# Tuning an antibody Fv against a bacterial DUF7660 protein

The target is a bacterial DUF7660 domain-containing protein: MNLQDQIGEIDSKERLADLVAALLDDLVRNPQEWENVSLEGFLAAMEAWIRDMDGYYKNAGQPIPDMPTWRTLADILLAARVYE

The starting binder is an antibody Fv: VH: QVQLVQSGAEVKKPGASVKVSCKASGYTFIIRAINWMRQAPGQGLEWMGWIYPRNSGTTYADKFQGRVTFTLDTSISTAYMELSRLRSDDTAVYYCARFPDGGGGSAETQAIWGQGTLVTVSS VL: DVVMTQSPLSLPVTLGQPASISCRSSQSAAQYFGNPLLHWYLQKPGQSPQLLIYLVSNRDSGVPDRFSGSGSGTDFTLKISRVEAEDVGVYYCMQAHGGLRTFGQGTKLEIK

Computed backbone of the complex, before any changes:
């Protein structure tokens, strides 16, 4: 099952924490589905995506966030698994 | 617009090294990985590895581990691939590329390849 | 090790007819917001590869709508609804997986 399908609406700290738990489980069970498995690689990807994230929202037809939300944090974490 | 421009063709003898350059323009060099591939005459594409400019992190395909080195000069937005201890079966066109990832700036193609660099290794 | 298997490896097609190319992976791709990192390239004779389809089904800028991609899991398909002369070349699928990239063997499309 893909993590995107497991994420309902991330609108609270509790749902964000559940996402992080799911990410940990997915890293352990399916590391081959991640591009960035080391802490250094994950943080580098996180930085790169944060600097480039306006493009994601524009491409998805969504408003660019001007304030972070719980969903914004979830998006950053999901992208950092694979962004290069 | 976005471009990757590679250095010119090389002729080398077995045992030598070759260093191919790949100059990027039209995008923020430091935040996107540069991938290296090769294609022997009449053969398919073969991924050699990648370098990430932010931290100079590299991944090399197992076949090339120990013979290939990727480096950067971020001041001129240029990546380099050096292949050592050349053999005749290293004769190939070498490519640099930026691969798609679904992000990026507005109106930009999702992937760009360099024009290729022919490296010929012969006695 | 990930193995990408394309089928067929040689694809002679009559102009105006459809074409279909299969790409099968030994393991699932990494995903970007639910989209497998699976892409299709065309290498026309004498040229660098050029992107056709990214993230399974998205056409790159300037790619005609006769090209479409589909699939999930480990099985992916590129379709050309009506083959034209400029479609001649070698088609490659490529998957990102665990920090590595793997190309399929290539499918040579020719007009018969």
């Amino acid at each position: 099952m893909n993590l995107q399908d497991q994420i309902g609406e991330i609108d609270s700290k509790e749902r964000l924490a559940d996402l992080v738990a799911a990410l940990l489980d997915d890293l352990v069970r399916n590391p081959q589905e991640w591009e960035n498995v080391s802490l250094e690689g994950f943080l580098a990807a996180m930085e790169a995506w944060i600097r480039d994230m306006d493009g994601y929202y524009k491409n998805a037809g969504q408003p660019i966030p001007d304030m972070p939300t719980w969903r914004t944090l979830a998006d950053i974490l999901l992208a950092a698994r694979v962004y290069e | 617009q976005v471009q990757l421009v590679q250095s010119g063709a090389e002729v080398k003898k077995p045992g030598a090294s070759v260093k191919v350059s790949c100059k990027a323009s039209g995008y923020t060099f430091i935040i996107r990985a540069i991938n290296w591939m090769r294609q022997a005459p009449g053969q398919g594409l073969e991924w050699m590895g990648w370098i990430y400019p932010r931290n100079s992190g590299t991944t090399y395909a197992d076949k090339f581990q120990g013979r290939v080195t990727f480096t950067l000069d971020t001041s001129i937005s240029t990546a380099y691939m050096e292949l050592s201890r050349l053999r005749s079966d290293d004769t190939a066109v070498y490519y640099c590329a930026r691969f798609p990832d679904g992000g990026g700036g507005s109106a930009e193609t999702q992937a760009i390849w360099g024009q290729g660099t022919l490296v010929t290794v012969s006695s | 090790d990930v193995v990408m298997t394309q089928s067929p490896l040689s694809l002679p097609v009559t102009l105006g007819q459809p074409a279909s190319i299969s790409c099968r992976s030994s393991q699932s791709a990494a995903q970007y917001f639910g989209n497998p990192l699976l892409h299709w390239y065309l290498q026309k004779p004498g040229q660098s590869p050029q992107l056709l389809i990214y993230l399974v089904s998205n056409r790159d800028s300037g790619v005609p709508d006769r090209f479409s991609g589909s699939g999930s899991g480990t099985d992916f398909t590129l379709k050309i609804s009506r083959v034209e002369a400029e479609d001649v070349g070698v088609y490659y699928c490529m998957q990102a997986h665990g920090g590595l990239r793997t190309f399929g063997q290539g499918t040579k499309l020719e007009i018969k």

Binder residues carry the prefix H: for the heavy chain or L: for the light chain, and residues without a prefix belong to the target. Numbering runs sequentially along each chain, not by an antibody scheme.

The site is largely helical. Trp49, Tyr56, Leu78, Ala79 and Val82 form a hydrophobic patch facing CDR-L1, while Ala44, Glu47, Ala48 and Arg51 face the heavy chain. Target loops contribute Glu35 and the C-terminal Tyr83 and Glu84. Nothing here has been tested at the bench: all structures and effects on binding are computed predictions.

## The loops around Glu35 and Glu47

The first design puts glutamine in place of L:Ala30, and it ranks lower than the start. In CDR-L1, the alanine rests against Glu35. A longer polar side chain may not fit there, but the variant has no reliable pose to confirm this.

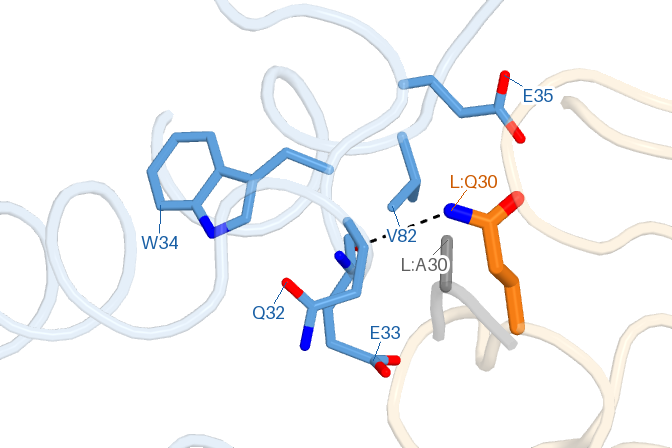
Glutamine in place of L:Ala30 near Glu33, Trp34 and Glu35, with the old side chain gray, the new one orange and target residues blue. In every panel, a dashed line is a polar contact in that particular model; only those that persist from model to model count as bonds in the text.

With tyrosine in place of both H:Ile31 and H:Arg54, predicted binding is much weaker. The CDR-H1 isoleucine lies against Ala48 and Arg51, and the CDR-H2 arginine forms a salt bridge with Glu47. Neither new ring can be placed with confidence, so lost charge and added bulk both remain possible causes.

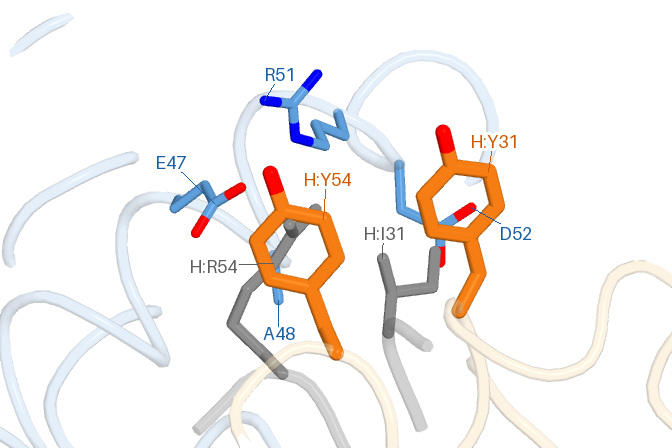
Tyrosine in place of H:Ile31 and H:Arg54, overlaid on the earlier pose, with Glu47, Ala48, Arg51 and Asp52.

Next come arginine in place of H:Asn55 and tyrosine in place of L:Arg101, and the design ranks far lower. The CDR-H2 asparagine only grazes Glu40 and Ala44, whereas L:Arg101 in CDR-L3 forms salt bridges with Glu35 and Glu84. Removing a positive charge shared by two carboxylates is plausibly costly, although the new pose is uncertain and either mutation could contribute.

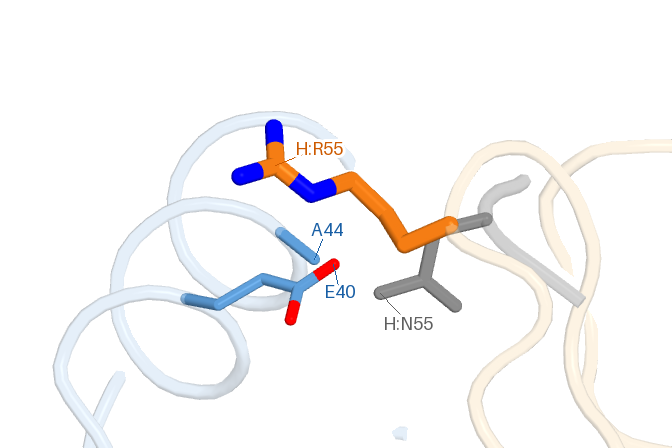
Arginine in place of H:Asn55, overlaid on the earlier pose, with Glu40 and Ala44.

## The hydrophobic patch and nearby glycines

Glutamine in place of H:Gly104, with isoleucine in place of L:Phe33, is predicted to be strongly deleterious. The CDR-H3 glycine hardly reaches Gly55, but the CDR-L1 phenylalanine nestles among Trp49, Tyr56, Asp75, Leu78 and Ala79. No dependable pose emerges; a shorter, branched side chain probably cannot cover the surface that the flat ring does.

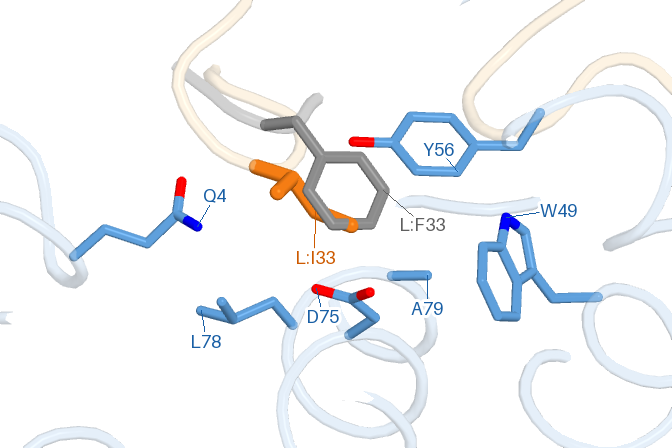
Isoleucine in place of L:Phe33, with Trp49, Tyr56, Asp75, Leu78 and Ala79.

Isoleucine in place of L:Phe33 appears again, now with alanine in place of L:Gly34, and this design also ranks far below the start. The glycine only brushes Asn2 and Gln4. The new contacts are unresolved, but the shared mutation casts suspicion on the loss of the ring.

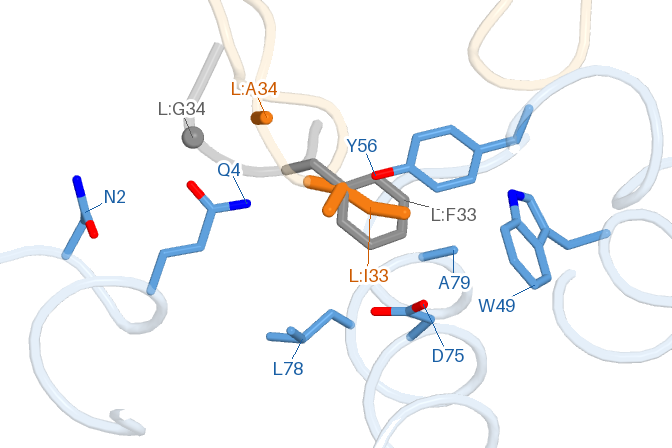
Isoleucine in place of L:Phe33 and alanine in place of L:Gly34, with Asn2, Gln4, Trp49, Tyr56 and Leu78.

A design with valine in place of L:Phe33 and tyrosine in place of L:Gly98 is predicted to bind much more weakly. Valine offers the patch even less surface than isoleucine. In CDR-L3, the glycine's backbone hydrogen-bonds to Gln32 and Glu35, an arrangement that a bulky side chain could distort. Without a trustworthy pose, both explanations are inferences.

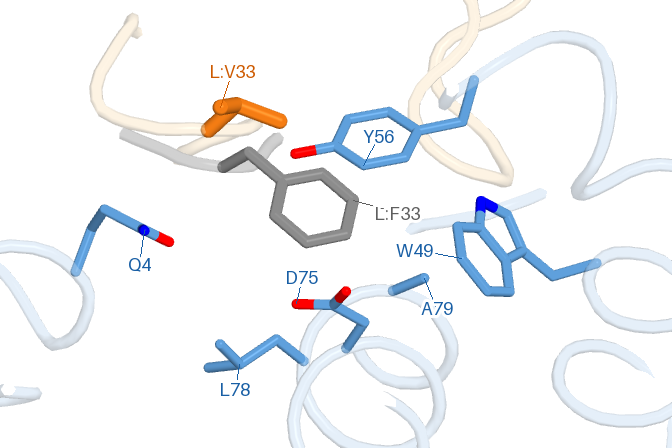
Valine in place of L:Phe33, overlaid on the earlier pose, with Trp49, Tyr56, Leu78 and Ala79.

Glutamine in place of H:Gly103, together with methionine in place of L:Gly34, ranks lower. Both glycines make only glancing contact, the first with Asn59 and the second with Asn2 and Gln4. These contacts do not explain the result, and the variant's placement is unclear. Glycine permits backbone shapes that other residues resist, which may matter in these loops.

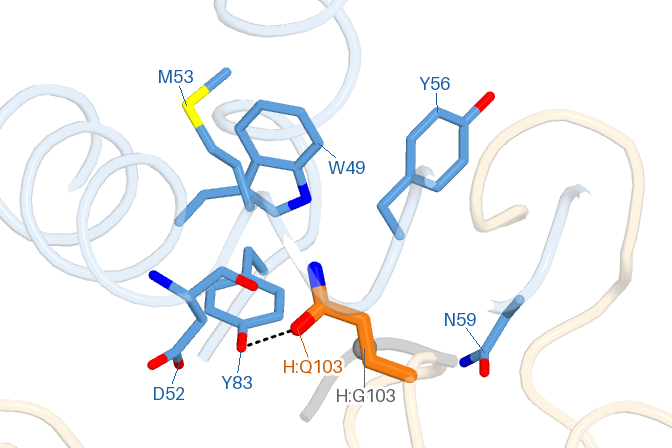
Glutamine in place of H:Gly103, with Asp52, Tyr56, Asn59 and Tyr83.

## CDR-H2 and the helix bearing Glu40

Isoleucine in place of H:Asn55 is predicted to be beneficial. Where asparagine skims Glu40 and Ala44, isoleucine packs against Glu40. Glutamate has a nonpolar stem beneath its charged tip, which probably gives the hydrophobic side chain a surface to rest on. This single mutation is carried forward, and the design becomes the current lead.

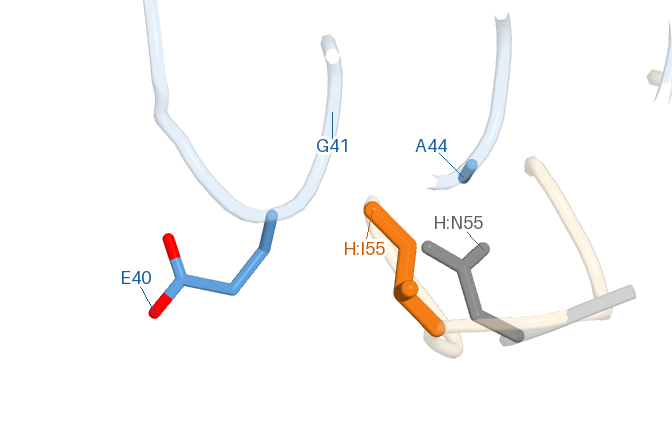
Isoleucine in place of H:Asn55, with Glu40, Gly41 and Ala44.

When the current lead takes lysine in place of H:Arg54 and tyrosine in place of L:Gln31, the modelled interface deteriorates. Lysine keeps the Glu47 salt bridge and avoids arginine's close approach to the like-charged Arg51. Tyrosine leans on Asn2, whereas the lead's glutamine scarcely meets Arg81 and Val82. Elsewhere, H:Ile31 loses its packing on Arg51, while new contacts include a hydrogen bond from H:Arg32 to Tyr83. The contacts look mostly favorable and do not explain the decline.

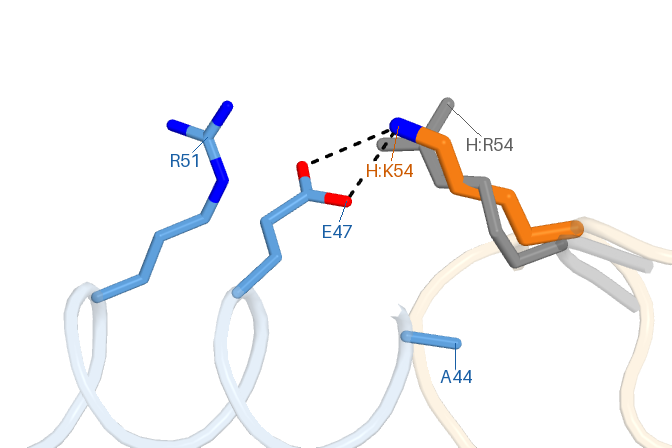
Lysine in place of H:Arg54, with Ala44, Glu47 and Arg51.

With arginine in place of both H:Tyr52 and L:His97, predicted binding is stronger. The tyrosine hydrogen-bonds to the Ala44 backbone and lies against Ala44 and Glu84. H:Arg52 gives up that bond but keeps the packing, extends it to Ala45, and hydrogen-bonds to Asn36 and the backbone of Tyr83 and Glu84. In CDR-L3, a histidine with only marginal contact in the lead gives way to an arginine that packs against Gln32 and forms a salt bridge with Glu33. Long, positive hydrogen-bond donors appear to suit this acidic region, though their contributions cannot be separated. Both join the current lead.

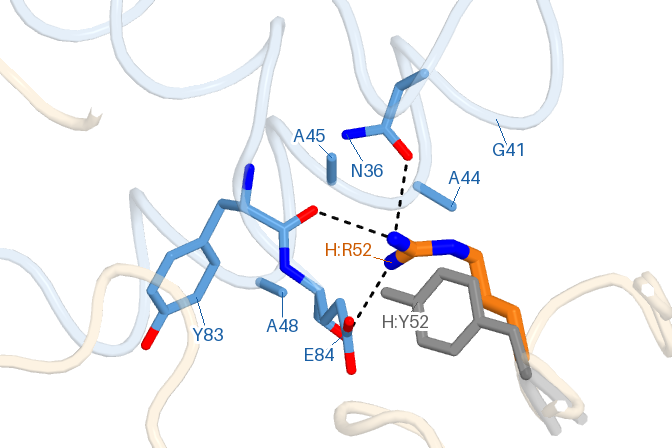
Arginine in place of H:Tyr52, with Asn36, Ala44, Ala45, Tyr83 and Glu84.

## Around the target's C-terminus

Asparagine in place of L:Tyr32 is predicted to be deleterious. The tyrosine hydrogen-bonds to Trp49 and fits against Trp49, Tyr56 and Val82. Asparagine retains Val82 and finds a hydrogen bond to Arg81, but loses both aromatic partners. The heavy chain gains some C-terminal contacts while H:Arg52 loses others. New polar bonds apparently cannot make up for the ring.

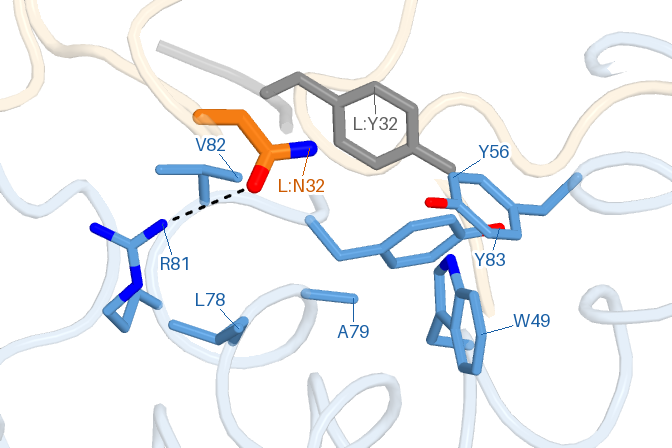
Asparagine in place of L:Tyr32, with Trp49, Tyr56, Arg81 and Val82.

The next design has lysine in place of H:Phe99 and isoleucine in place of L:Leu37, and the modelled interface improves. In CDR-H3, the phenylalanine only grazes Glu84, while lysine lies along Tyr83 and hydrogen-bonds to it. In CDR-L1, isoleucine turns a faint touch on Val82 into packing. Together these gains seem to outweigh the loss of packing between H:Asp101 and Glu84, and both mutations pass into the current lead.

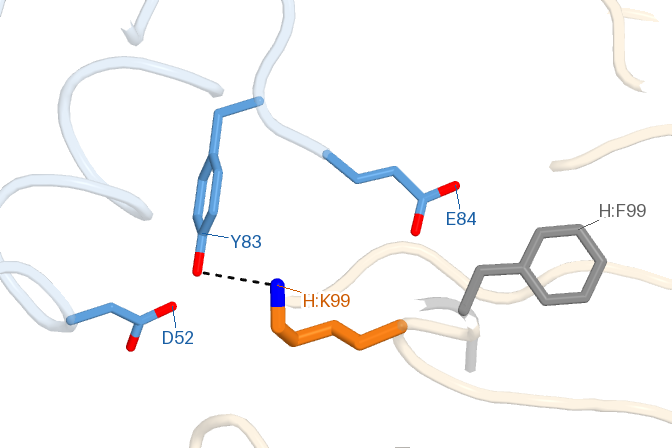
Lysine in place of H:Phe99, with Asp52, Tyr83 and Glu84.

Leucine in place of H:Arg54, with isoleucine in place of L:Leu100, makes predicted binding far weaker. Arginine packs against Ala44 and pairs with Glu47; leucine is uncharged and hardly reaches that glutamate. H:Ile55 picks up Ala44, but H:Arg52 loses its packing on Ala45 and Glu84. The CDR-L3 position merely brushes Glu35 before and after, so the lost salt bridge is the likelier cause.

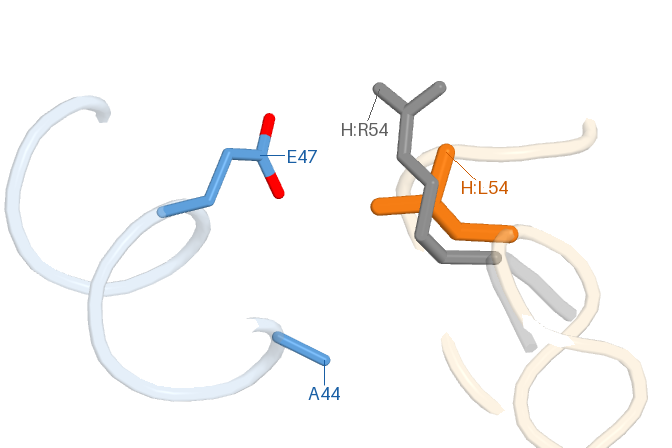
Leucine in place of H:Arg54, with Ala44 and Glu47.

A design carrying glutamate in place of H:Ala33 and glycine in place of H:Lys99 ranks lower than the current lead. In CDR-H1, glutamate touches Glu84 as alanine does, but brings a like charge close, and the hydrogen bond from H:Asn35 to Glu84 disappears. Glycine gives up lysine's hold on Tyr83, although H:Asp101 now engages that residue. Repulsion and the missing lysine may both contribute.

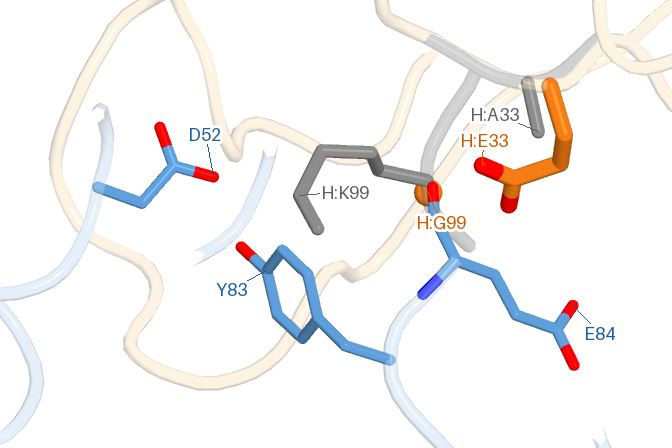
Glutamate in place of H:Ala33 and glycine in place of H:Lys99, with Asp52, Tyr83 and Glu84.

Methionine in place of H:Trp50, paired with isoleucine in place of L:Leu100, is predicted to be neutral. In CDR-H2, methionine packs against Glu84 as tryptophan does, suggesting that this contact needs no ring. The light-chain position still only skims Glu35, and its apparent tolerance of isoleucine points again to H:Arg54 in the earlier pairing. Neither mutation is kept.

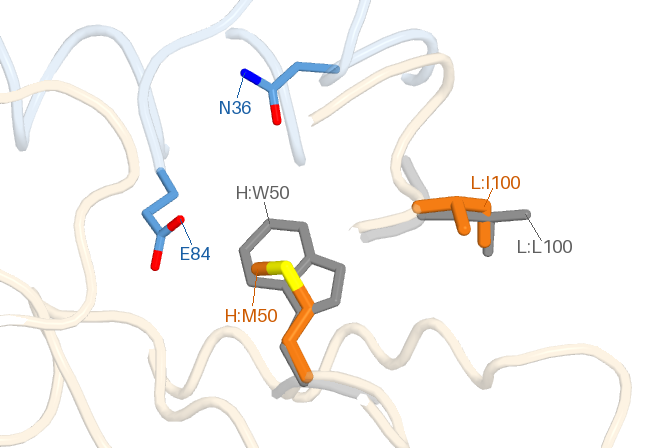
Methionine in place of H:Trp50 and isoleucine in place of L:Leu100, with Asn36 and Glu84.

With glutamine in place of H:Pro100 and phenylalanine in place of L:Gln31, the Fv is predicted to bind more weakly. Neither residue at the CDR-H3 position touches the target consistently. Phenylalanine firms up a slight contact with Asn2, but neighboring L:Tyr32 loses its packing on Tyr56 and Val82. H:Asn35 also loses its bond to Glu84, while H:Trp50 gains contact with Glu35 and H:Lys99 a salt bridge to Glu84. Disturbance of the hydrophobic patch could be responsible, as could the loss of proline's rigidity.

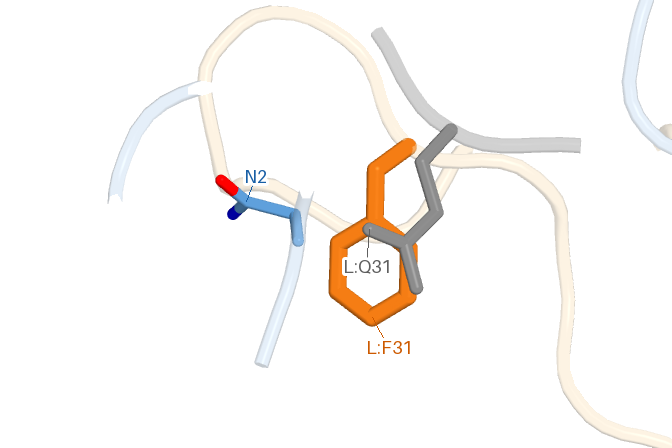
Phenylalanine in place of L:Gln31, with Asn2.

## The interface as a whole

The best design ranks far higher than the start. It carries arginine in place of H:Tyr52 and L:His97, isoleucine in place of H:Asn55 and L:Leu37, and lysine in place of H:Phe99.

Its sequence is: VH: QVQLVQSGAEVKKPGASVKVSCKASGYTFIIRAINWMRQAPGQGLEWMGWIRPRISGTTYADKFQGRVTFTLDTSISTAYMELSRLRSDDTAVYYCARKPDGGGGSAETQAIWGQGTLVTVSS VL: DVVMTQSPLSLPVTLGQPASISCRSSQSAAQYFGNPILHWYLQKPGQSPQLLIYLVSNRDSGVPDRFSGSGSGTDFTLKISRVEAEDVGVYYCMQARGGLRTFGQGTKLEIK

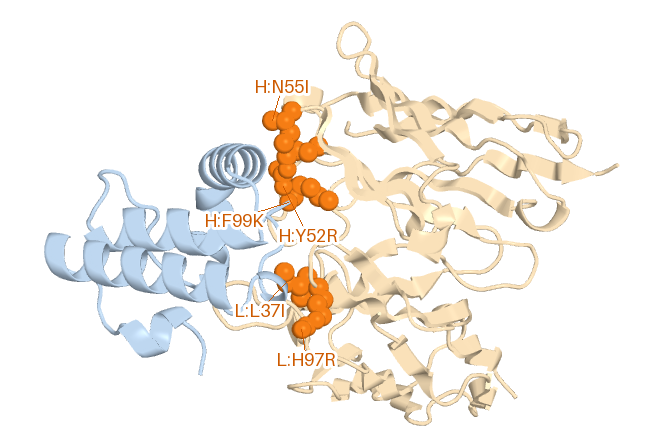
The whole final complex, with the target pale blue, the binder pale orange and side chains that differ from the start as orange spheres.

The predictions favor aromatic rings on the hydrophobic patch, supplied by L:Tyr32 and L:Phe33. They also favor positive side chains facing the glutamates: H:Arg54 at Glu47, L:Arg97 at Glu33, and L:Arg101 at Glu35 and Glu84. Long hydrogen-bond donors, H:Arg52 and H:Lys99, suit the C-terminus, while the branched hydrophobic H:Ile55 and L:Ile37 add packing on Glu40 and Val82. Only the preferences at H:Ile55 and L:Tyr32 rest on single mutations; the others are inferred from pairs.

The modelled results argue against shrinking the CDR-L1 rings, removing the salt-bridging arginines, placing an acid beside Glu84, or lengthening L:Ala30 to glutamine. More tentatively, they favor keeping the loop glycines and H:Pro100, and avoiding an aromatic residue in place of L:Gln31.